# A minibinder for a Sphingomonas response regulator receiver protein

The target is a response regulator receiver protein from Sphingomonas. Its binding site centers on a helix bearing arginines, leucines, a glutamine and a histidine, together with the neighboring strand.

Target sequence: MPAAKGVCTRKGLFVTSTHSRSRPAPRRALLVEDDEGVRRSLQLLLHGRGFEVRSYASAVPLLQSDQERDADVLVADYQLPDKNGIAVLRDLRARGWQGRSVLITAFPSQALIQEAQGIGFHAVLEKPLQHHLLMAALA

The starting design is a 90-residue minibinder that meets this site mainly through two helices.

Starting sequence: NSNLTEKEKLEQRKDEIFDLAAKVLFEIFPNFMDDKSEEKLYKFHEAFEKELSKFEEKLIKKGLLFELSEKELRKMLRKMVKKFLKKFNQ

All structures and binding effects described here are computed, and none has been measured. Each mutant is compared with the template, meaning the best design up to that point.

## The first helix and the target's helix-strand edge

What does D19N do? Asp19, in the binder's first helix, hydrogen bonds to target Gln43, His47 and Ser55 and rests against Val53. The substitution is predicted to leave binding about the same, so the template stays. Asn19 keeps the bonds to Gln43 and His47 and trades Ser55 for the backbone of Val53, probably because its similar shape fits the same space.

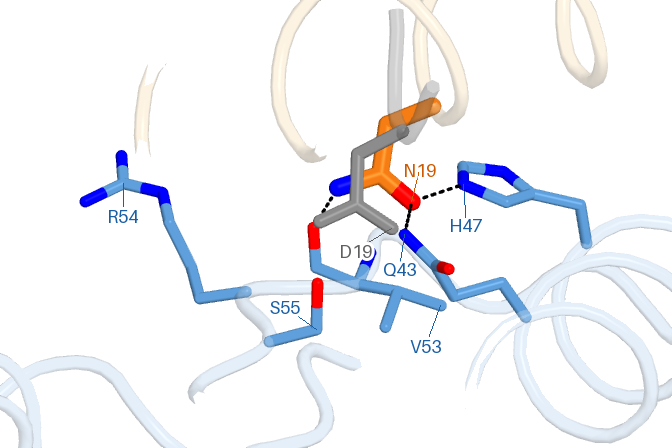
D19N beside target Gln43, His47, Val53 and Ser55, with the old side chain gray, the new one orange and target residues blue. Throughout, dashed lines are the polar contacts of just the one model drawn; the discussion ignores those that don't recur across predictions.

How does F18W/D19H fare? Binder Phe18 lies against target Arg40 and Gln43, next to the hydrogen bonds made by Asp19. This mutant is expected to reduce affinity greatly and is dropped. It has no reliable bound structure. Either larger side chain could crowd the site, and their effects cannot be separated here.

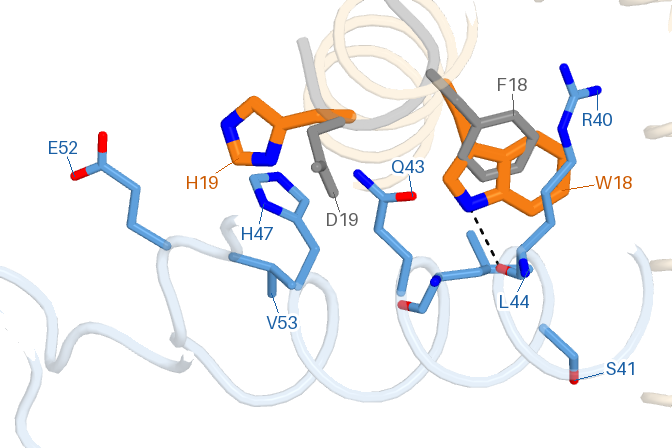
F18W/D19H with target Arg40, Gln43, Leu44 and His47.

What follows from E11R/D19I? Binder Glu11, also in the first helix, forms a salt bridge with target Arg39, while Asp19 bonds to both target helix and strand. The pair is computed to be highly unfavorable and is not kept. No dependable pose emerges, but repulsion from Arg39 and isoleucine's lack of polar side-chain atoms are both plausible causes.

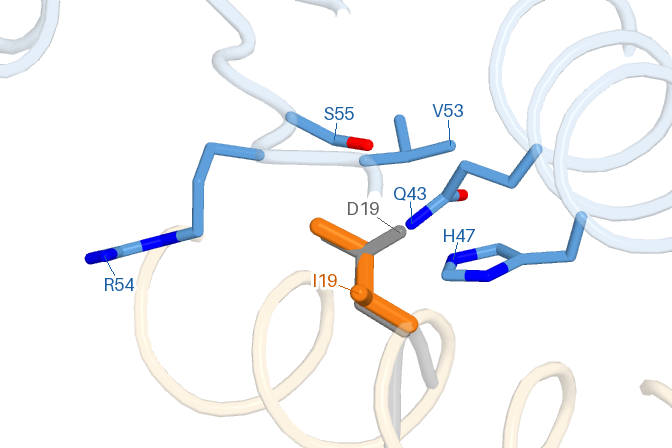
D19I, laid onto the template's pose, near target Gln43, His47 and Ser55.

What about D19E/L41A? Unlike Asp19 with its polar partners, binder Leu41 in the second helix has no lasting contact with the target. The mutant is predicted to destabilize the complex severely and is set aside. Its placement is uncertain. Glutamate may be too long despite keeping the charge, or losing the leucine may loosen the binder's fold.

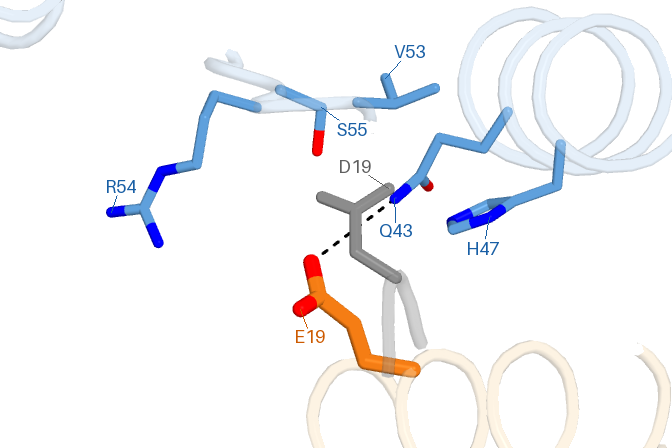
D19E among target Gln43, His47, Val53 and Ser55.

How does D19Q compare? It replaces only the aspartate that links target Gln43, His47 and Ser55. Binding is predicted to diminish sharply, and Asp19 remains. The new contacts cannot be assigned reliably. Since the shorter amide of asparagine is tolerated in this template, the extra length is the likely problem.

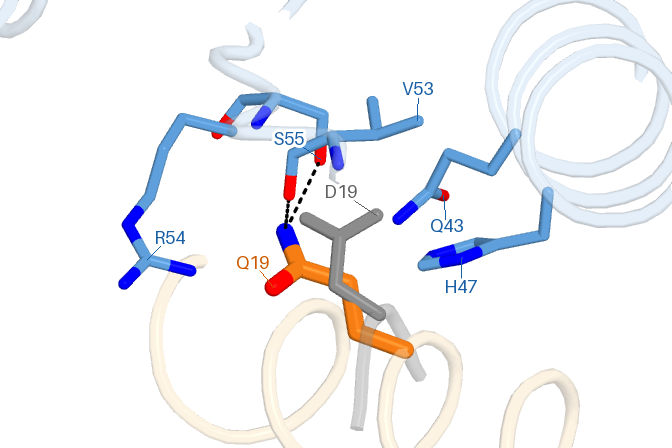
D19Q with target Gln43, His47, Arg54 and Ser55.

## Along the first helix and its leading loop

What happens with F26K? Binder Phe26, further along the first helix, touches target Leu44, His47 and Gly48. The substitution is expected to enhance affinity, and this mutant becomes the template. Lys26 retains only the Gly48 contact, so packing does not explain the gain. A positive side chain may suit the exposed backbone carbonyls where the target helix ends.

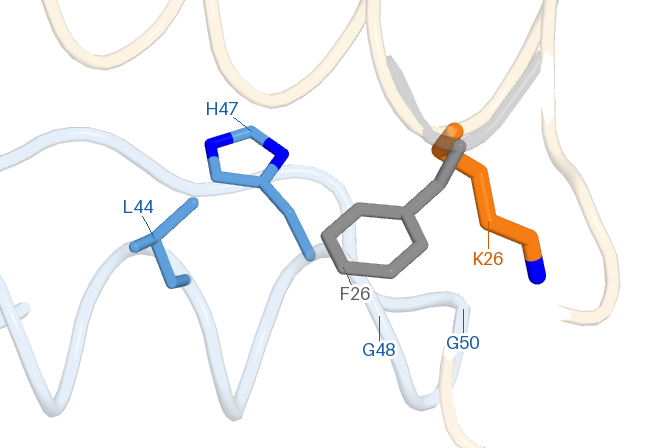
F26K near target Leu44, His47, Gly48 and Gly50.

What is the effect of D15N? Binder Asp15 forms salt bridges with target Arg39 and Arg40, touches Ser55 and bonds through its backbone to Gln43. A large boost in binding is predicted, and D15N joins the template. Asn15 hydrogen bonds to Arg39 and keeps the Ser55 and Gln43 contacts, while binder Gln12 now meets target Tyr56. Although the salt bridges go, a neutral amide may cost less to remove from water than a carboxylate.

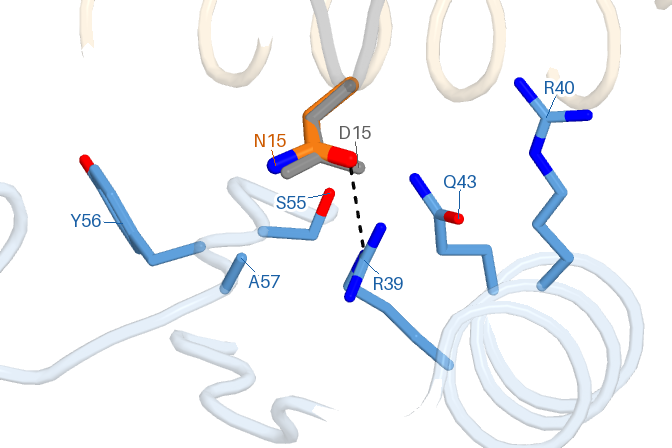
D15N with target Arg39, Arg40, Gln43, Ser55 and Tyr56.

How does D19N behave in this template? Binder Asp19 still bonds to target Gln43, His47 and Ser55. Here the substitution is computed to be unfavorable, so it is left out. Asn19 again exchanges Ser55 for the Val53 backbone. Binder Asn15 gains a bond to Ser55 but loses its backbone bond to Gln43, and binder Gln12 leaves target Tyr56. Positions 15 and 19 appear to share a network, which could explain why the same substitution now fares differently.

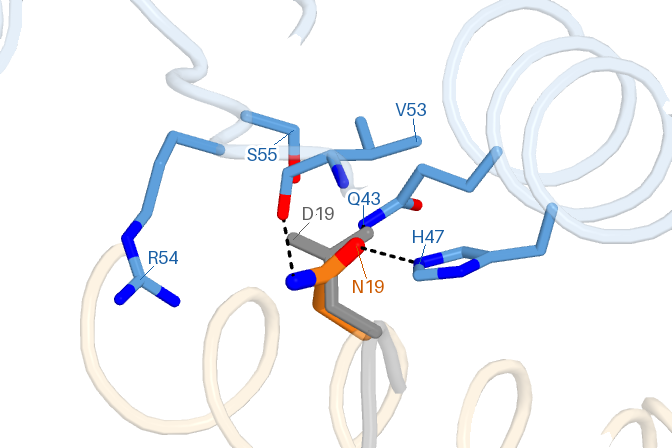
D19N alongside target Gln43, His47, Val53 and Ser55.

Does L4F change anything? Binder Leu4, in the loop before the first helix, rests on target Pro61. Predicted affinity is essentially unchanged, and the template keeps leucine. Phe4 makes no persistent target contact, suggesting that this peripheral spot contributes little.

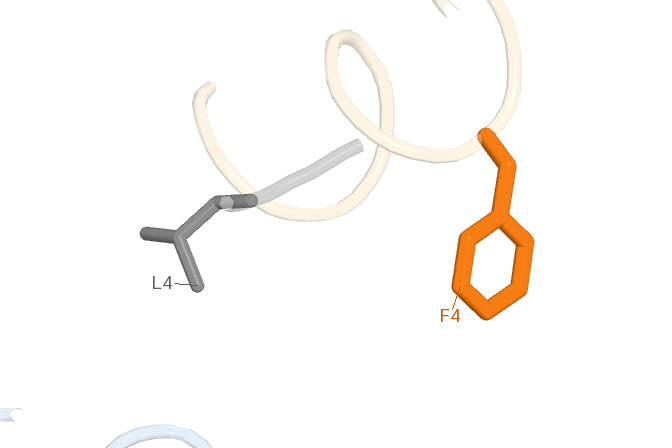
L4F, with the template binder laid onto the new pose and no target residue close enough to draw.

What does A22G bring? The methyl group of binder Ala22, in the first helix, sits against target His47. Removing it is predicted to destabilize the complex strongly, so alanine stays. Gly22 only grazes target Leu44 and His47, binder Asp19 loses a bond to His47 and its packing against Gln43, and Asn15 loses its backbone bond to Gln43. Glycine probably leaves a gap and may also weaken the helix.

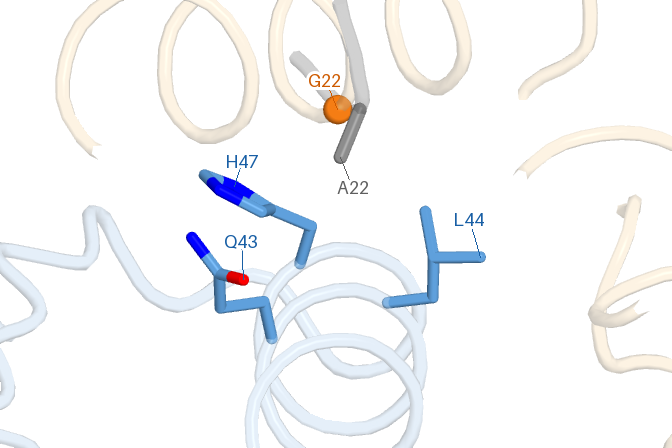
A22G facing target Gln43, Leu44 and His47.

## Around the target's arginines and leucines

How does E11K/L52Y perform? In this template binder Glu11 touches target Ala57, while Leu52 in the second helix has no regular partner on the target. Together the substitutions are expected to enhance affinity, and both are carried forward. Lys11 scarcely reaches Ala57, whereas Tyr52 lies against target Arg40. Target Leu44 gains contact with binder Ala22 and loses it with Phe32. An aromatic ring against arginine could account for the gain, but neither substitution is tested alone.

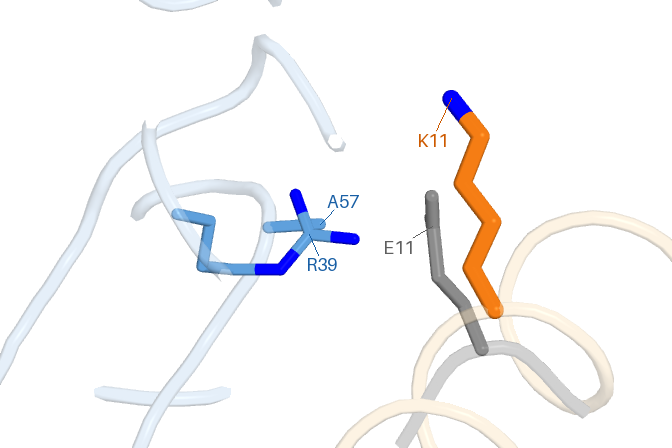
E11K near target Arg39 and Ala57.

What results from F18L? Binder Phe18 now contacts target Arg40, Gln43 and Leu44. The change is computed to be very unfavorable, and the template is retained. With no trustworthy pose for the mutant, one can only infer that leucine fails to cover the surface spanned by the broad ring.

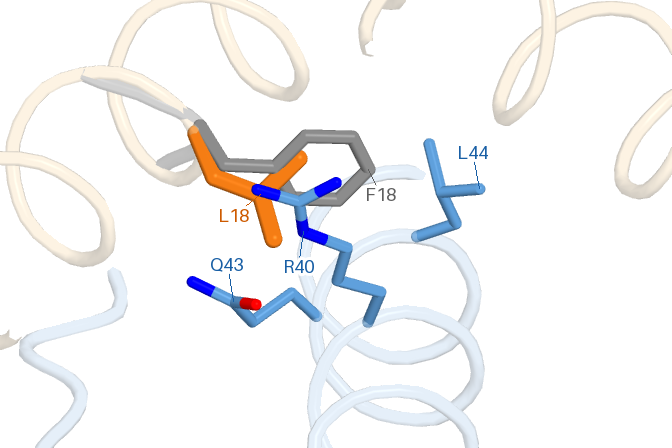
F18L, laid onto the template's pose, with target Arg40, Gln43 and Leu44.

And A22F/S53D? Binder Ala22 nestles against target Leu44 and His47, and Ser53 in the second helix just brushes Arg40. This mutant is predicted to diminish binding greatly and is discarded. Phe22 reaches target Gln43, Leu44 and His47, Asp53 forms a salt bridge with Arg40, and binder Lys26 gains contacts. However, binder Asn15 and Asp19 lose contacts with Gln43, and Phe18 parts from Leu44. The bulky ring may displace its neighbors, though S53D could share the blame.

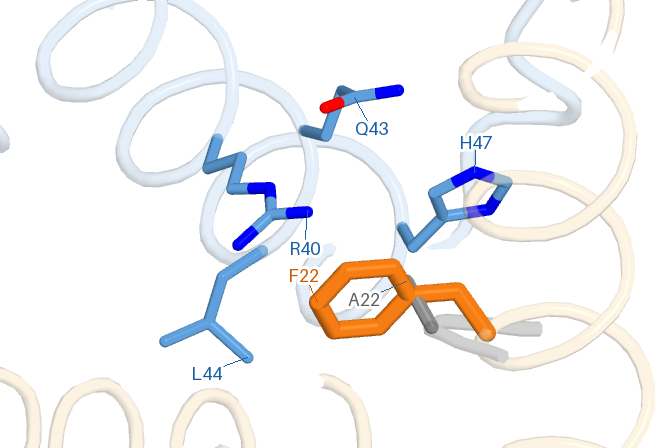
A22F among target Arg40, Gln43, Leu44 and His47.

What does H45I do? Binder His45, in the second helix, leans on target Leu44. The substitution is computed to be neutral and is not adopted. Ile45 also touches target Ser41 and Leu45, binder Glu38 reaches target Gln130 and His131, and binder Lys26 meets His47. The added contacts bring no predicted benefit, for no evident reason.

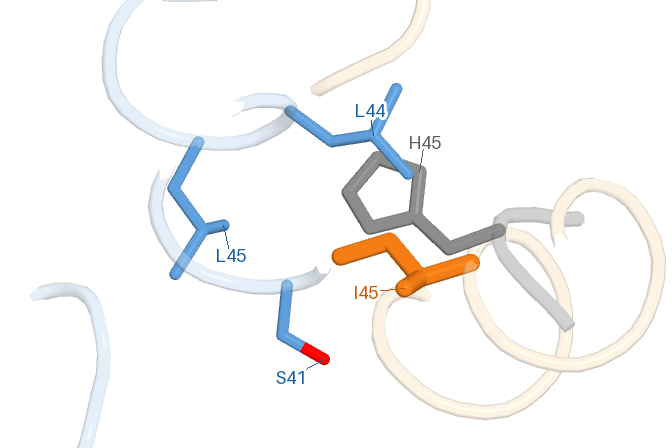
H45I beside target Ser41, Leu44 and Leu45.

Where does M33I/F48M rank? Binder Met33, in the loop between the first two helices, touches target Gly48 and Arg49, and Phe48 in the second helix contacts Leu44. Affinity is expected to stay about level, so the template stands. Ile33 adds target Leu45 and Met48 keeps Leu44, while binder Asn15 shifts toward Arg39, giving up bonds to Gln43 and Ser55. Both positions seem to accept other hydrophobic side chains, although opposing effects could cancel.

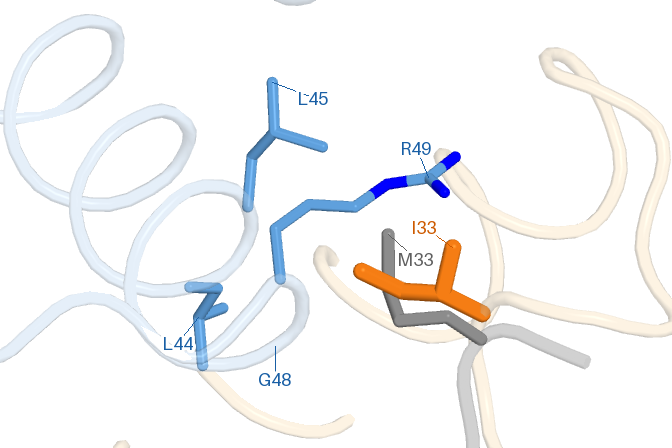
M33I near target Leu44, Leu45, Gly48 and Arg49.

## The polar contacts at target Gln43 and Ser55

What happens when N15D restores the starting residue? Binder Asn15 hydrogen bonds to target Arg39, Gln43 and the Ser55 backbone. The reversal is predicted to destabilize the complex, and asparagine is kept. Asp15 regains the Arg39 salt bridge but loses the side-chain bonds to Gln43 and Ser55, and new contacts from the second helix do not compensate. Asparagine's ability to donate hydrogen bonds, which aspartate lacks, probably matters more than charge pairing here.

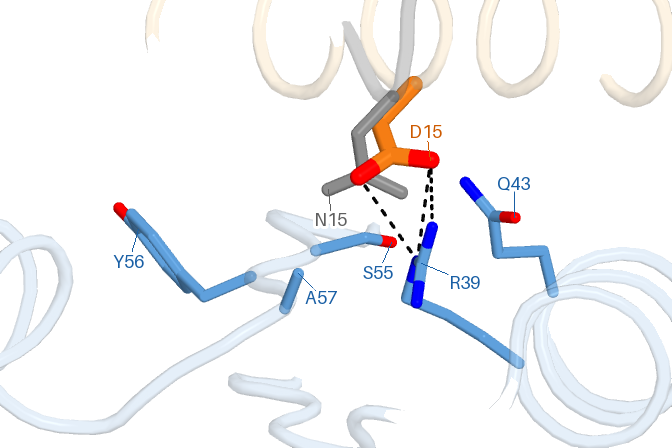
N15D with target Arg39, Gln43 and Ser55.

How does D19H fare alone? Binder Asp19 bonds to target Gln43, His47 and Ser55. The substitution is expected to reduce affinity steeply, leaving the template as it is. His19 keeps a bond to Gln43 but turns to target Arg54 and the Val53 backbone. Binder Gln12 loses its bond to Ser55, Asn15 loses those to Gln43, and binder Glu56 comes near the like-charged target Glu36. The ring seems too large for this network.

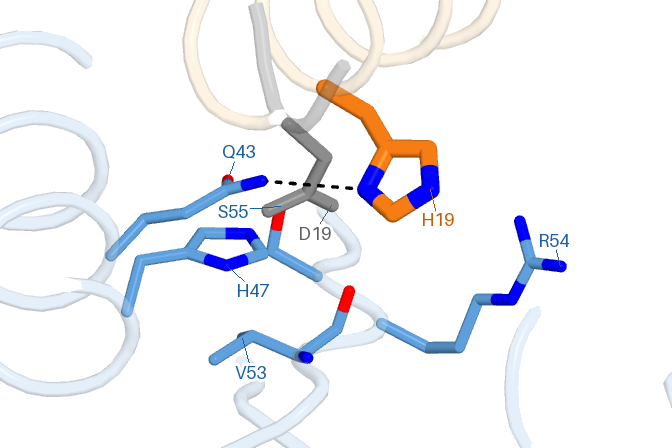
D19H among target Gln43, His47, Val53, Arg54 and Ser55.

## The whole interface

The best design in the series carries E11K/D15N/F26K/L52Y. Its interface is modelled with confidence, and it is predicted to bind far better than the starting design.

Final sequence: NSNLTEKEKLKQRKNEIFDLAAKVLKEIFPNFMDDKSEEKLYKFHEAFEKEYSKFEEKLIKKGLLFELSEKELRKMLRKMVKKFLKKFNQ

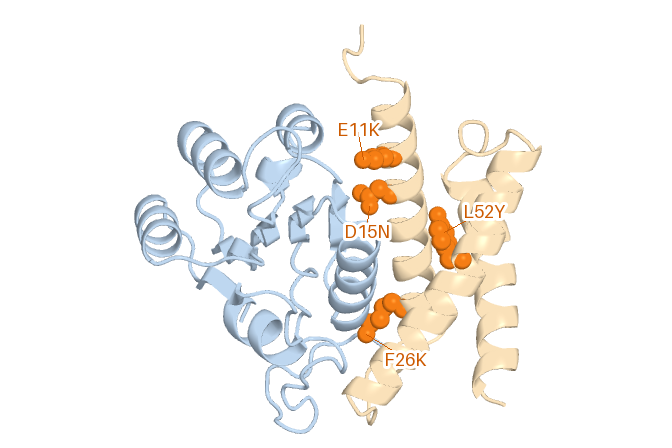
The final complex, with the target pale blue, the binder pale orange and the E11K/D15N/F26K/L52Y side chains as orange spheres.

The predictions favor a binder whose first helix carries the interface through closely fitted side chains. They prefer a neutral amide, Asn15, for target Arg39, Gln43 and Ser55, and a short carboxylate, Asp19, for Gln43, His47 and Ser55. Alongside these, binder Phe18 provides an aromatic face for target Arg40, Gln43 and Leu44, and the small Ala22 fits against Leu44 and His47.

Around this core, they favor lysine over phenylalanine at binder position 26, near target Gly48, and the pairing of Lys11 with Tyr52, whose ring meets target Arg40. Binder positions 4, 33, 45 and 48 appear more permissive. The changes to avoid are longer or bulkier residues at 19, aspartate at 15, leucine at 18, and glycine or probably a large ring at 22. Extra contacts or salt bridges are not expected to make up for disturbing the hydrogen bonds around target Gln43 and Ser55.